# Designing a minibinder for a bulb-type lectin domain

The target is a bulb-type lectin domain-containing protein from Rhizoclosmatium globosum.

Target sequence: MKFLTAVLVSILTTFVSADGGFPCNNLGDWNAKSVFDQYQDLPYMMASGDGTGFKTCLLATNAITTCKRIRNPAGTAMLALQPDGNAVIYAIWYATTCNWGGGCISSIWSSGTWNTNARAVWNNNGRFYITTSVYTNGPSVWDAGKQGSIFGTKLCLQNDGNLVLYDTGDTVVWAAGSH

Starting binder sequence: MERRYVTEREMLRILNRRYARYLERQAAAGLPEGDSREVQDALFRANFGRDARGRLYLRPSNQ

Co-folded model of the target and the binder:
Amino acid sequence: MKFLTAVLVSILTTFVSADGGFPCNNLGDWNAKSVFDQYQDLPYMMASGDGTGFKTCLLATNAITTCKRIRNPAGTAMLALQPDGNAVIYAIWYATTCNWGGGCISSIWSSGTWNTNARAVWNNNGRFYITTSVYTNGPSVWDAGKQGSIFGTKLCLQNDGNLVLYDTGDTVVWAAGSH
Amino acid sequence: MERRYVTEREMLRILNRRYARYLERQAAAGLPEGDSREVQDALFRANFGRDARGRLYLRPSNQ
């Protein structure tokens, strides 16, 4: 007994989503509104402001899973995990600027990862990494910092669009450089 | 006549930095942020232009 329909749906969903790369609903539309509308914010219990109004920080042992995102407080950038397994920071600007510039959204950083079912993990040991493993601190396909040896206490997407890993002294120990 | 041409990616990075600075200054001074679209449009017009071919450039600064 074969479930060809289930296999075809699974194959088509996986391959089409990976081939599309950016859209989560498989529409292939790349304008700012489409990309913005297709990604969903993590709940505030998993990512929230740090009290300054200028950063959104990942909270203890959380993952950004497929088609989820965090946004800076200014609403001008998001860190999203795409169906192709790429974690991308998008800059997002409003419609009036787009009327002159031709586009309201652009990628400004990516992890360069291409593993379906990947998730971007902030763990309670201060490691930010991308993995396909279901295990805590399992093997990664990408790590913030050199050889996965960089650790911090706070990981935040800032109003300037930078993603920054801070130490306890508010010292930058890693940054995406997306500002 | 030295124009610094930029990609839209570069422009958005610069705008994000300058808008973030604006928001920080307003918060530090206890001033309102204003309408976000109007402020962002003013930042674009003050810092960027397009040449006759539509190519995006960063305006020079004497500051």
């Amino acid at each position: 007994m074969k479930f060809l329909t289930a296999v075809l749906v699974s194959i088509l969903t996986t391959f089409v989503s990976a081939d599309g790369g950016f859209p989560c609903n498989n529409l292939g539309d790349w304008n700012a509104k489409s990309v913005f509308d297709q990604y969903q914010d993590l709940p505030y219990m998993m990512a929230s402001g740090d009290g300054t109004g200028f950063k959104t920080c990942l909270l203890a042992t959380n993952a950004i899973t497929t088609c989820k995102r965090i946004r800076n407080p200014a609403g001008t950038a998001m860190l999203a995990l795409q169906p192709d397994g790429n974690a991308v920071i998008y800059a997002i600007w409003y419609a009036t600027t787009c009327n002159w510039g031709g586009g309201c959204i652009s990628s400004i950083w990516s992890s360069g990862t291409w593993n379906t079912n990947a998730r971007a993990v902030w763990n309670n040991n201060g490691r930010f990494y991308i993995t396909t493993s279901v295990y805590t601190n399992g093997p990664s396909v990408w790590d913030a910092g050199k050889q996965g040896s960089i650790f911090g206490t706070k990981l935040c997407l800032q109003n300037d669009g930078n993603l920054v890993l801070y130490d306890t002294g508010d010292t930058v120990v890693w940054a995406a450089g997306s500002h | 006549m030295e124009r610094r041409y930029v990609t839209e990616r570069e422009m958005l990075r610069i705008l994000n930095r300058r808008y973030a600075r604006y928001l920080e200054r307003q918060a530090a001074a206890g001033l309102p942020e204003g309408d976000s679209r109007e402020v962002q449009d003013a930042l674009f017009r003050a810092n960027f232009g397009r040449d006759a071919r539509g190519r995006l450039y960063l305006r020079p600064s004497n500051q």

All structures and binding changes here are computational predictions, not experimental observations.

## Round 1

What do the binder substitutions R25->E and D41->E do? R25, in helix 1, has no lasting target contact, while D41, in helix 2, touches and hydrogen-bonds to target T96.

Result: The variant ranks higher and becomes the current lead. E41 still bonds to T96, now also reaching its backbone and target A95, while E25 stays clear. Glutamate's extra length may suit this loop, though neither substitution is tested alone.

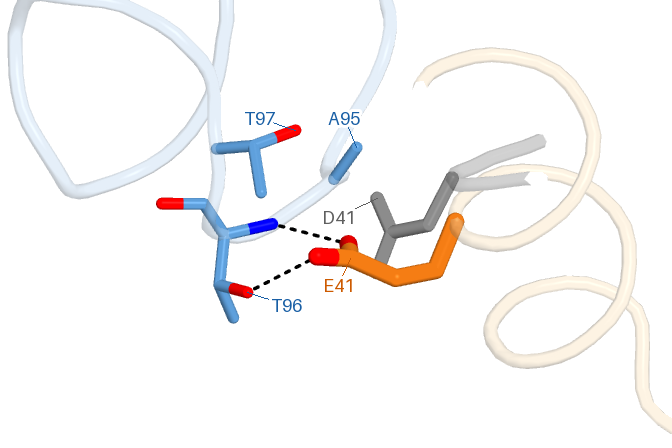
D41->E beside target A95, T96 and T97, with the old side chain gray, the new one orange and target residues blue. Here and below, any dashes link polar atoms that lie close in one sampled model; the discussion ignores those that don't recur across predictions.

## Round 2

What happens with E8->P? Binder E8, in helix 1, only grazes target C104.

Result: It ranks far lower, with no reliable placement on the target. Proline lacks a backbone NH and may distort the helix.

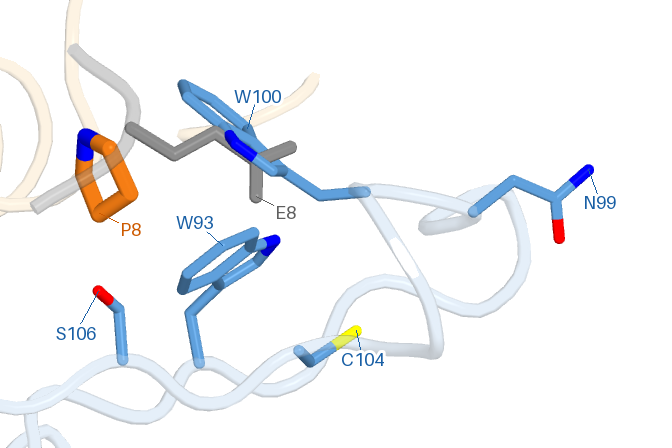
E8->P near target W100, C104 and S106.

## Round 3

How do L15->G and A20->V fare together? In binder helix 1, L15 rests on target W93, and A20 meets target N159 and D160.

Result: The pair is expected to hurt and is dropped. G15 hardly reaches W93, and V20 retains only N159. Binder M11 and N16 gain contact with target C104 and T76, respectively, but binder R9 loses its bond to target S107's backbone, and binder R13 leaves target I108 and S178. Uncovering W93 may contribute, as may two residues less suited to a helix.

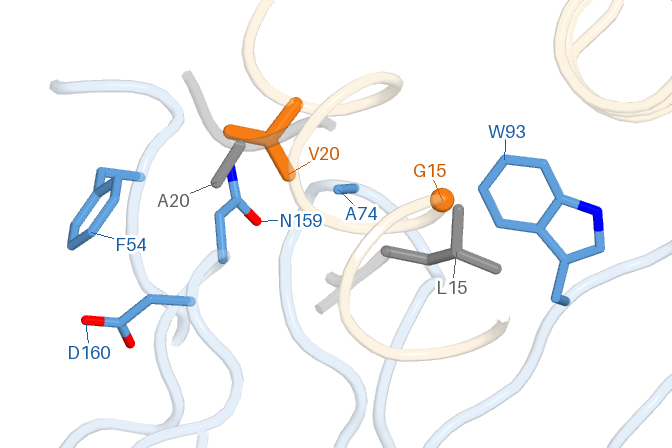
L15->G and A20->V near target W93, N159 and D160.

## Round 4

What follows from R17->K with E24->D? In binder helix 1, R17 lies against target H179 and E24 against target F54.

Result: This design ranks far below the current lead, and its position is uncertain. Both charges are preserved, so shape or reach may matter at one site or both.

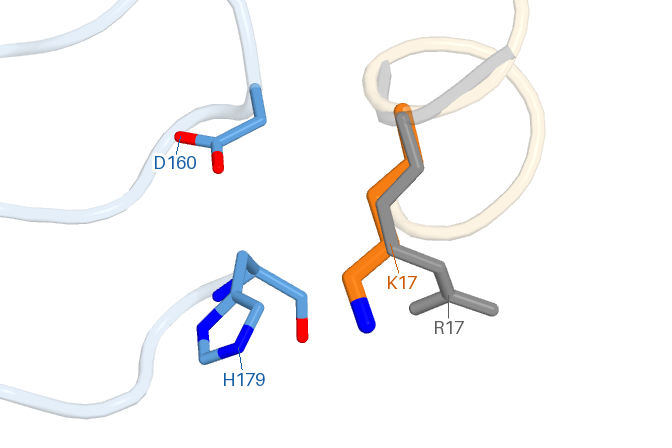
R17->K, overlaid on the earlier design's pose, near target D160 and H179.

## Round 5

What does R17->H do alone? It changes the binder arginine touching H179, at the end of the target sequence.

Result: The substitution is expected to hurt greatly, leaving no dependable binding arrangement. Histidine is shorter and usually neutral, so arginine's reach or charge may be important.

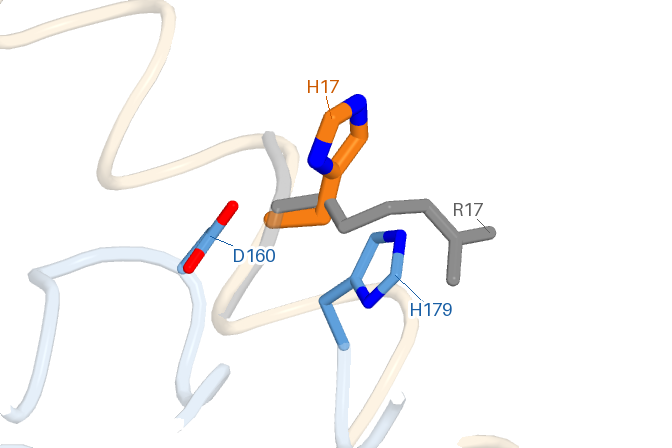
R17->H, overlaid on the earlier design's pose, near target D160 and H179.

## Round 6

How about L12->I with R17->L? Binder L12, in helix 1, sits against target A91, W93, I105 and S106, while binder R17 meets target H179.

Result: The variant ranks much lower and cannot be placed with confidence. Isoleucine's branching near the backbone may fit poorly, but losing R17 could be enough.

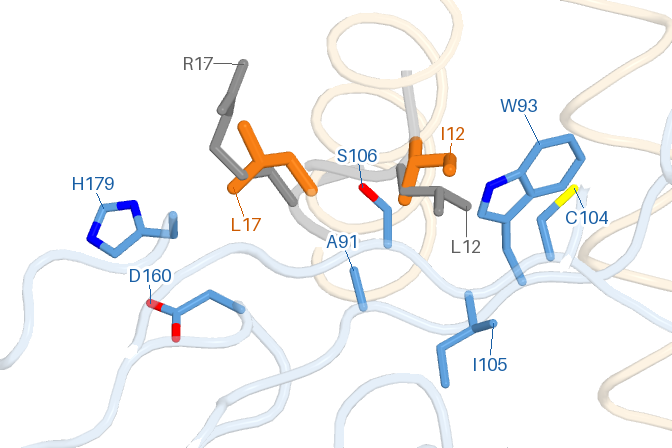
L12->I and R17->L near target A91, W93, S106 and H179.

## Round 7

What is the effect of E24->K? Binder E24 leans on target F54.

Result: A much lower rank follows, with no clear bound position. Contact with an uncharged ring does not explain why reversing the charge costs so much.

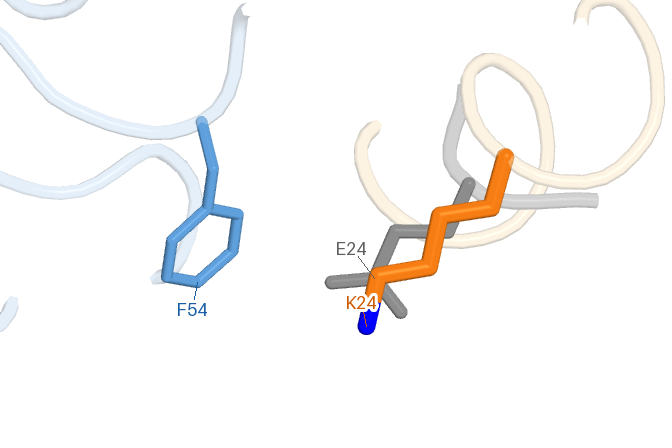
E24->K beside target F54.

## Round 8

What comes of E8->F with R13->F? Binder E8 skims target C104. Binder R13, in helix 1, hydrogen-bonds to target I108's backbone and touches I108, S178 and H179.

Result: Together they are expected to hurt badly, and the modelled complex is unreliable. Phenylalanine's ring cannot supply R13's hydrogen bond, a plausible cause, though either substitution could be responsible.

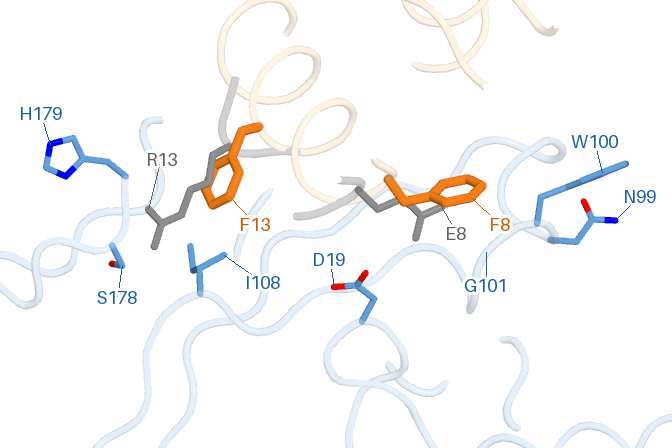
E8->F and R13->F near target W100, I108, S178 and H179.

## Round 9

How do E8->L and N16->A perform? Binder E8 brushes target C104, while binder N16, in helix 1, hydrogen-bonds to target T76 and W93 and touches D160.

Result: The pair ranks far lower, without a trustworthy pose. Alanine may leave a gap, or losing E8 may be the problem.

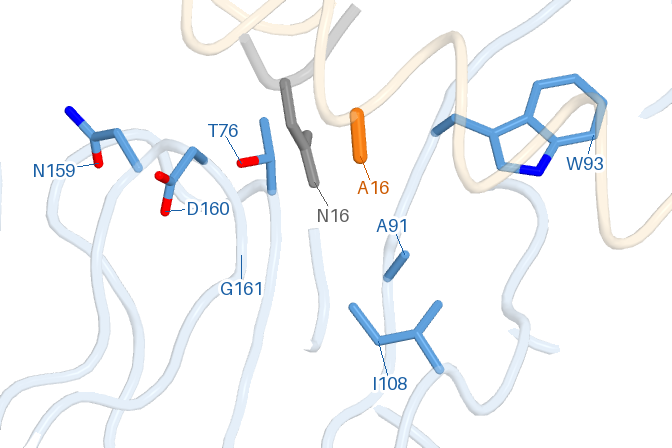
N16->A among target T76, A91, W93 and D160.

## Round 10

What about A20->M with Q40->L? Binder A20 adjoins target N159 and D160, and binder Q40, in helix 2, lies on target W93.

Result: The design ranks well below the current lead and finds no convincing placement. Methionine may crowd the target loop, or leucine may suit position 40 less than a longer, polar-tipped chain.

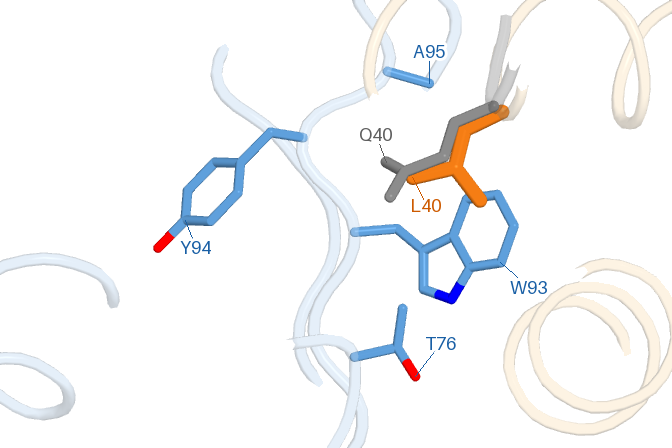
Q40->L, overlaid on the earlier design's pose, near target W93, Y94 and A95.

## Round 11

What do Y19->W and E24->N bring? In binder helix 1, Y19 covers target A74, T76 and W93, and E24 touches target F54.

Result: They are expected to hurt severely, and the binder's position becomes doubtful. Tryptophan may be too bulky, but replacing E24 is already costly alone.

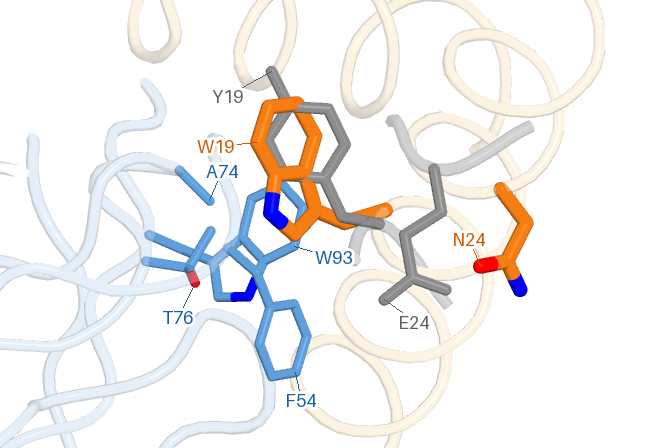
Y19->W and E24->N near target F54, A74, T76 and W93.

## Round 12

Where does L15->Y with F44->L rank? Binder L15 contacts target W93, and binder F44, in helix 2, contacts target T97.

Result: It ranks far lower, with no settled pose. Tyrosine might crowd W93, or leucine might cover less of the T97 loop.

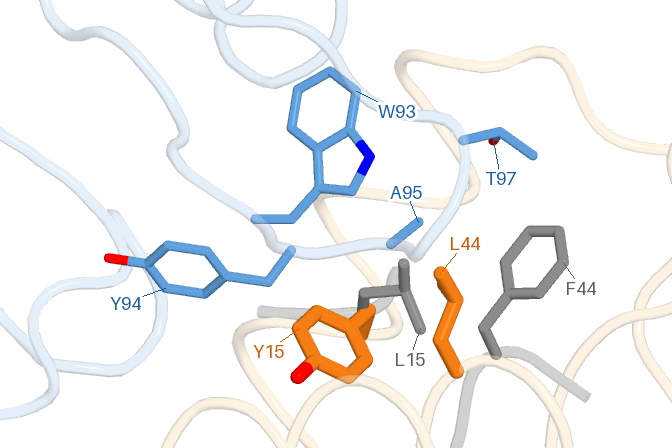
L15->Y and F44->L near target W93, A95 and T97.

## Round 13

How does the binder respond to M11->L and R45->Q? M11, in helix 1, has no persistent target contact, and R45, in helix 2, just brushes target T97.

Result: The combination is expected to hurt greatly and yields no dependable complex. These sparse contacts do not explain the loss.

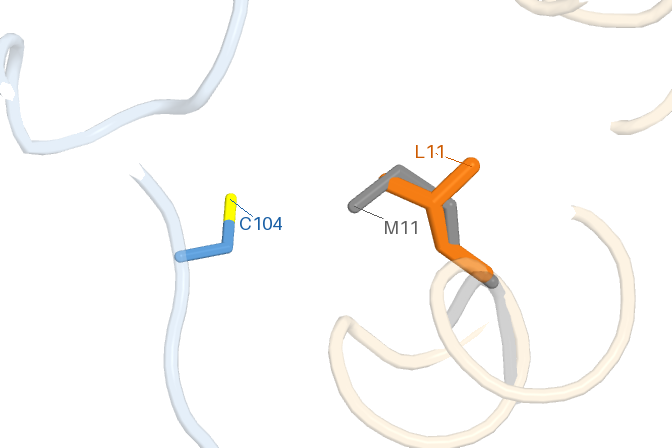
M11->L, overlaid on the earlier design's pose, near target C104.

## Round 14

What changes with R17->M and F44->W? Binder R17 touches target H179, and binder F44 touches target T97.

Result: The variant ranks much lower, its placement unresolved. Methionine offers length without charge, consistent with a preference for arginine, although the larger ring at 44 could also interfere.

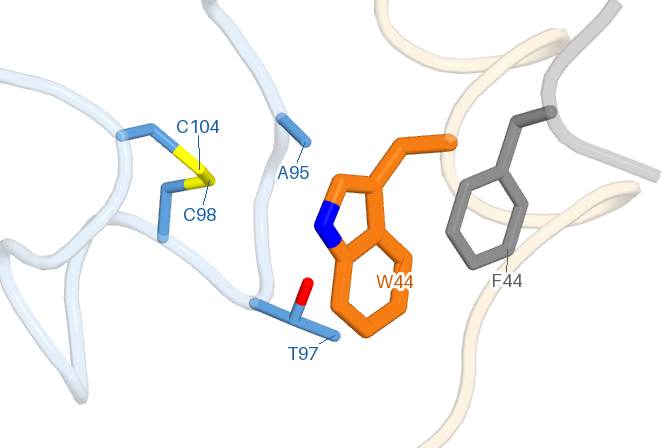
F44->W near target A95, T97, C98 and C104.

## Round 15

How do Q40->G and R45->H compare with the current lead? In binder helix 2, Q40 rests against target W93 and R45 grazes target T97.

Result: They rank far lower, leaving the binding arrangement uncertain. Glycine removes a side chain from W93 and may loosen the helix, but histidine's share is unknown.

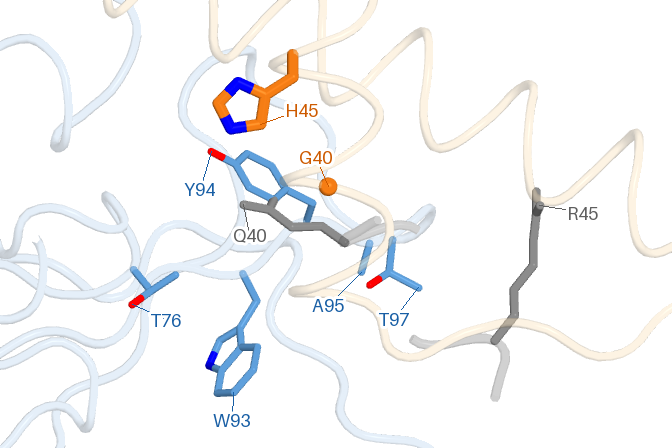
Q40->G and R45->H near target W93, Y94 and T97.

## Round 16

What does N16->L do? Binder N16 hydrogen-bonds to target T76 and W93 and lies beside D160.

Result: It is expected to help, and the variant becomes the current lead. L16 gives up those bonds but nestles among target T76, A91, W93 and D160. Target W93 also gains a contact with binder L43 and a hydrogen bond with binder Q40's backbone. Filling this largely nonpolar patch probably outweighs the lost bonds.

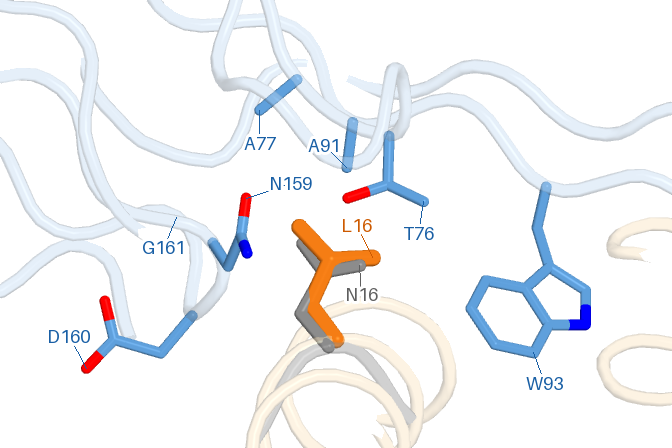
N16->L among target T76, A91, W93 and D160.

## Round 17

What is the effect of L12->F with Q40->K? Binder L12 contacts target A91, W93, C104, I105 and S106. Binder Q40 touches target W93, bonds to it through its own backbone, and hydrogen-bonds to target Y94's backbone.

Result: The pair ranks higher, giving a new current lead in a shifted pose. F12 trades C104 and I105 for target W100, while K40 stays on W93 without the hydrogen bonds. Binder R9 gains contact with target I108 and binder M11 with W100, while binder F44 leaves target A95 and T97. An aromatic ring may suit the space by the two tryptophans, but the substitutions cannot be credited separately.

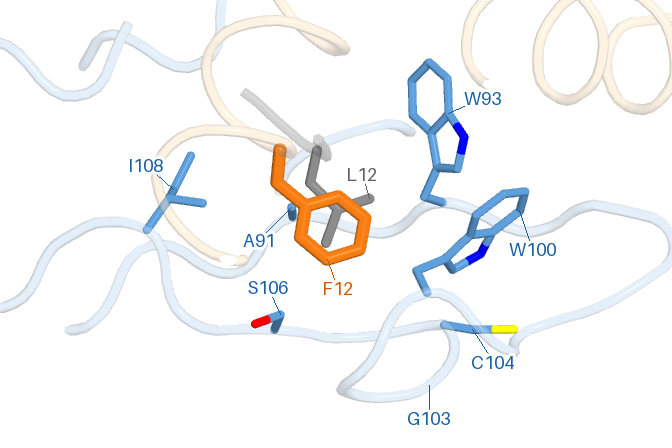
L12->F among target A91, W93, W100 and S106.

## What this target wants from a binder

The best design carries R25->E, D41->E, N16->L, L12->F and Q40->K. It ranks far higher than the start, with a confidently predicted interface.

Final binder sequence: MERRYVTEREMFRILLRRYARYLEEQAAAGLPEGDSREVKEALFRANFGRDARGRLYLRPSNQ

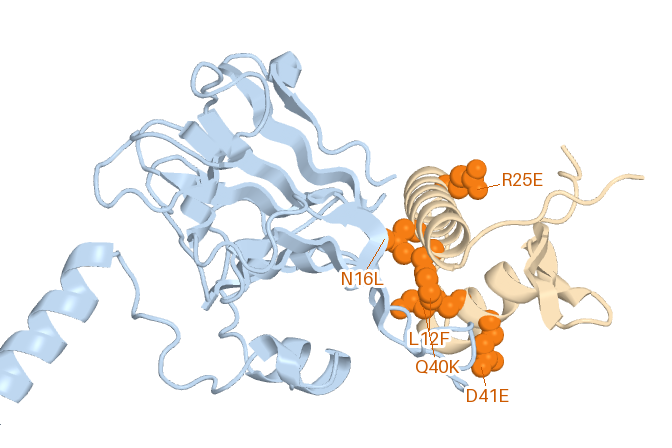
The final complex, with the target pale blue, the binder pale orange and side chains that differ from the start as orange spheres.

The predictions favor covering target W93 with binder F12, L15, L16, Y19 and the long chain of K40. Position 16 suits a medium-sized hydrophobic residue, and binder M11, F12 and F44 extend the nonpolar surface to target W100.

Around this core, the predicted interface uses long polar side chains. Binder R13 and E41 bond to the backbones of target I108 and T96, respectively, and binder E8 bonds to target S106 and G102's backbone. The predictions also favor retaining binder E24 by target F54, a small residue at 20, and R17, although R17 has no steady contact in the final model.

The clearest substitutions to avoid are E8->P, R17->H and E24->K, each expected to hurt greatly alone. Glycine at 15 or 40 and bulkier rings at 15, 19 or 44 also look unfavorable, but that evidence comes only from paired substitutions.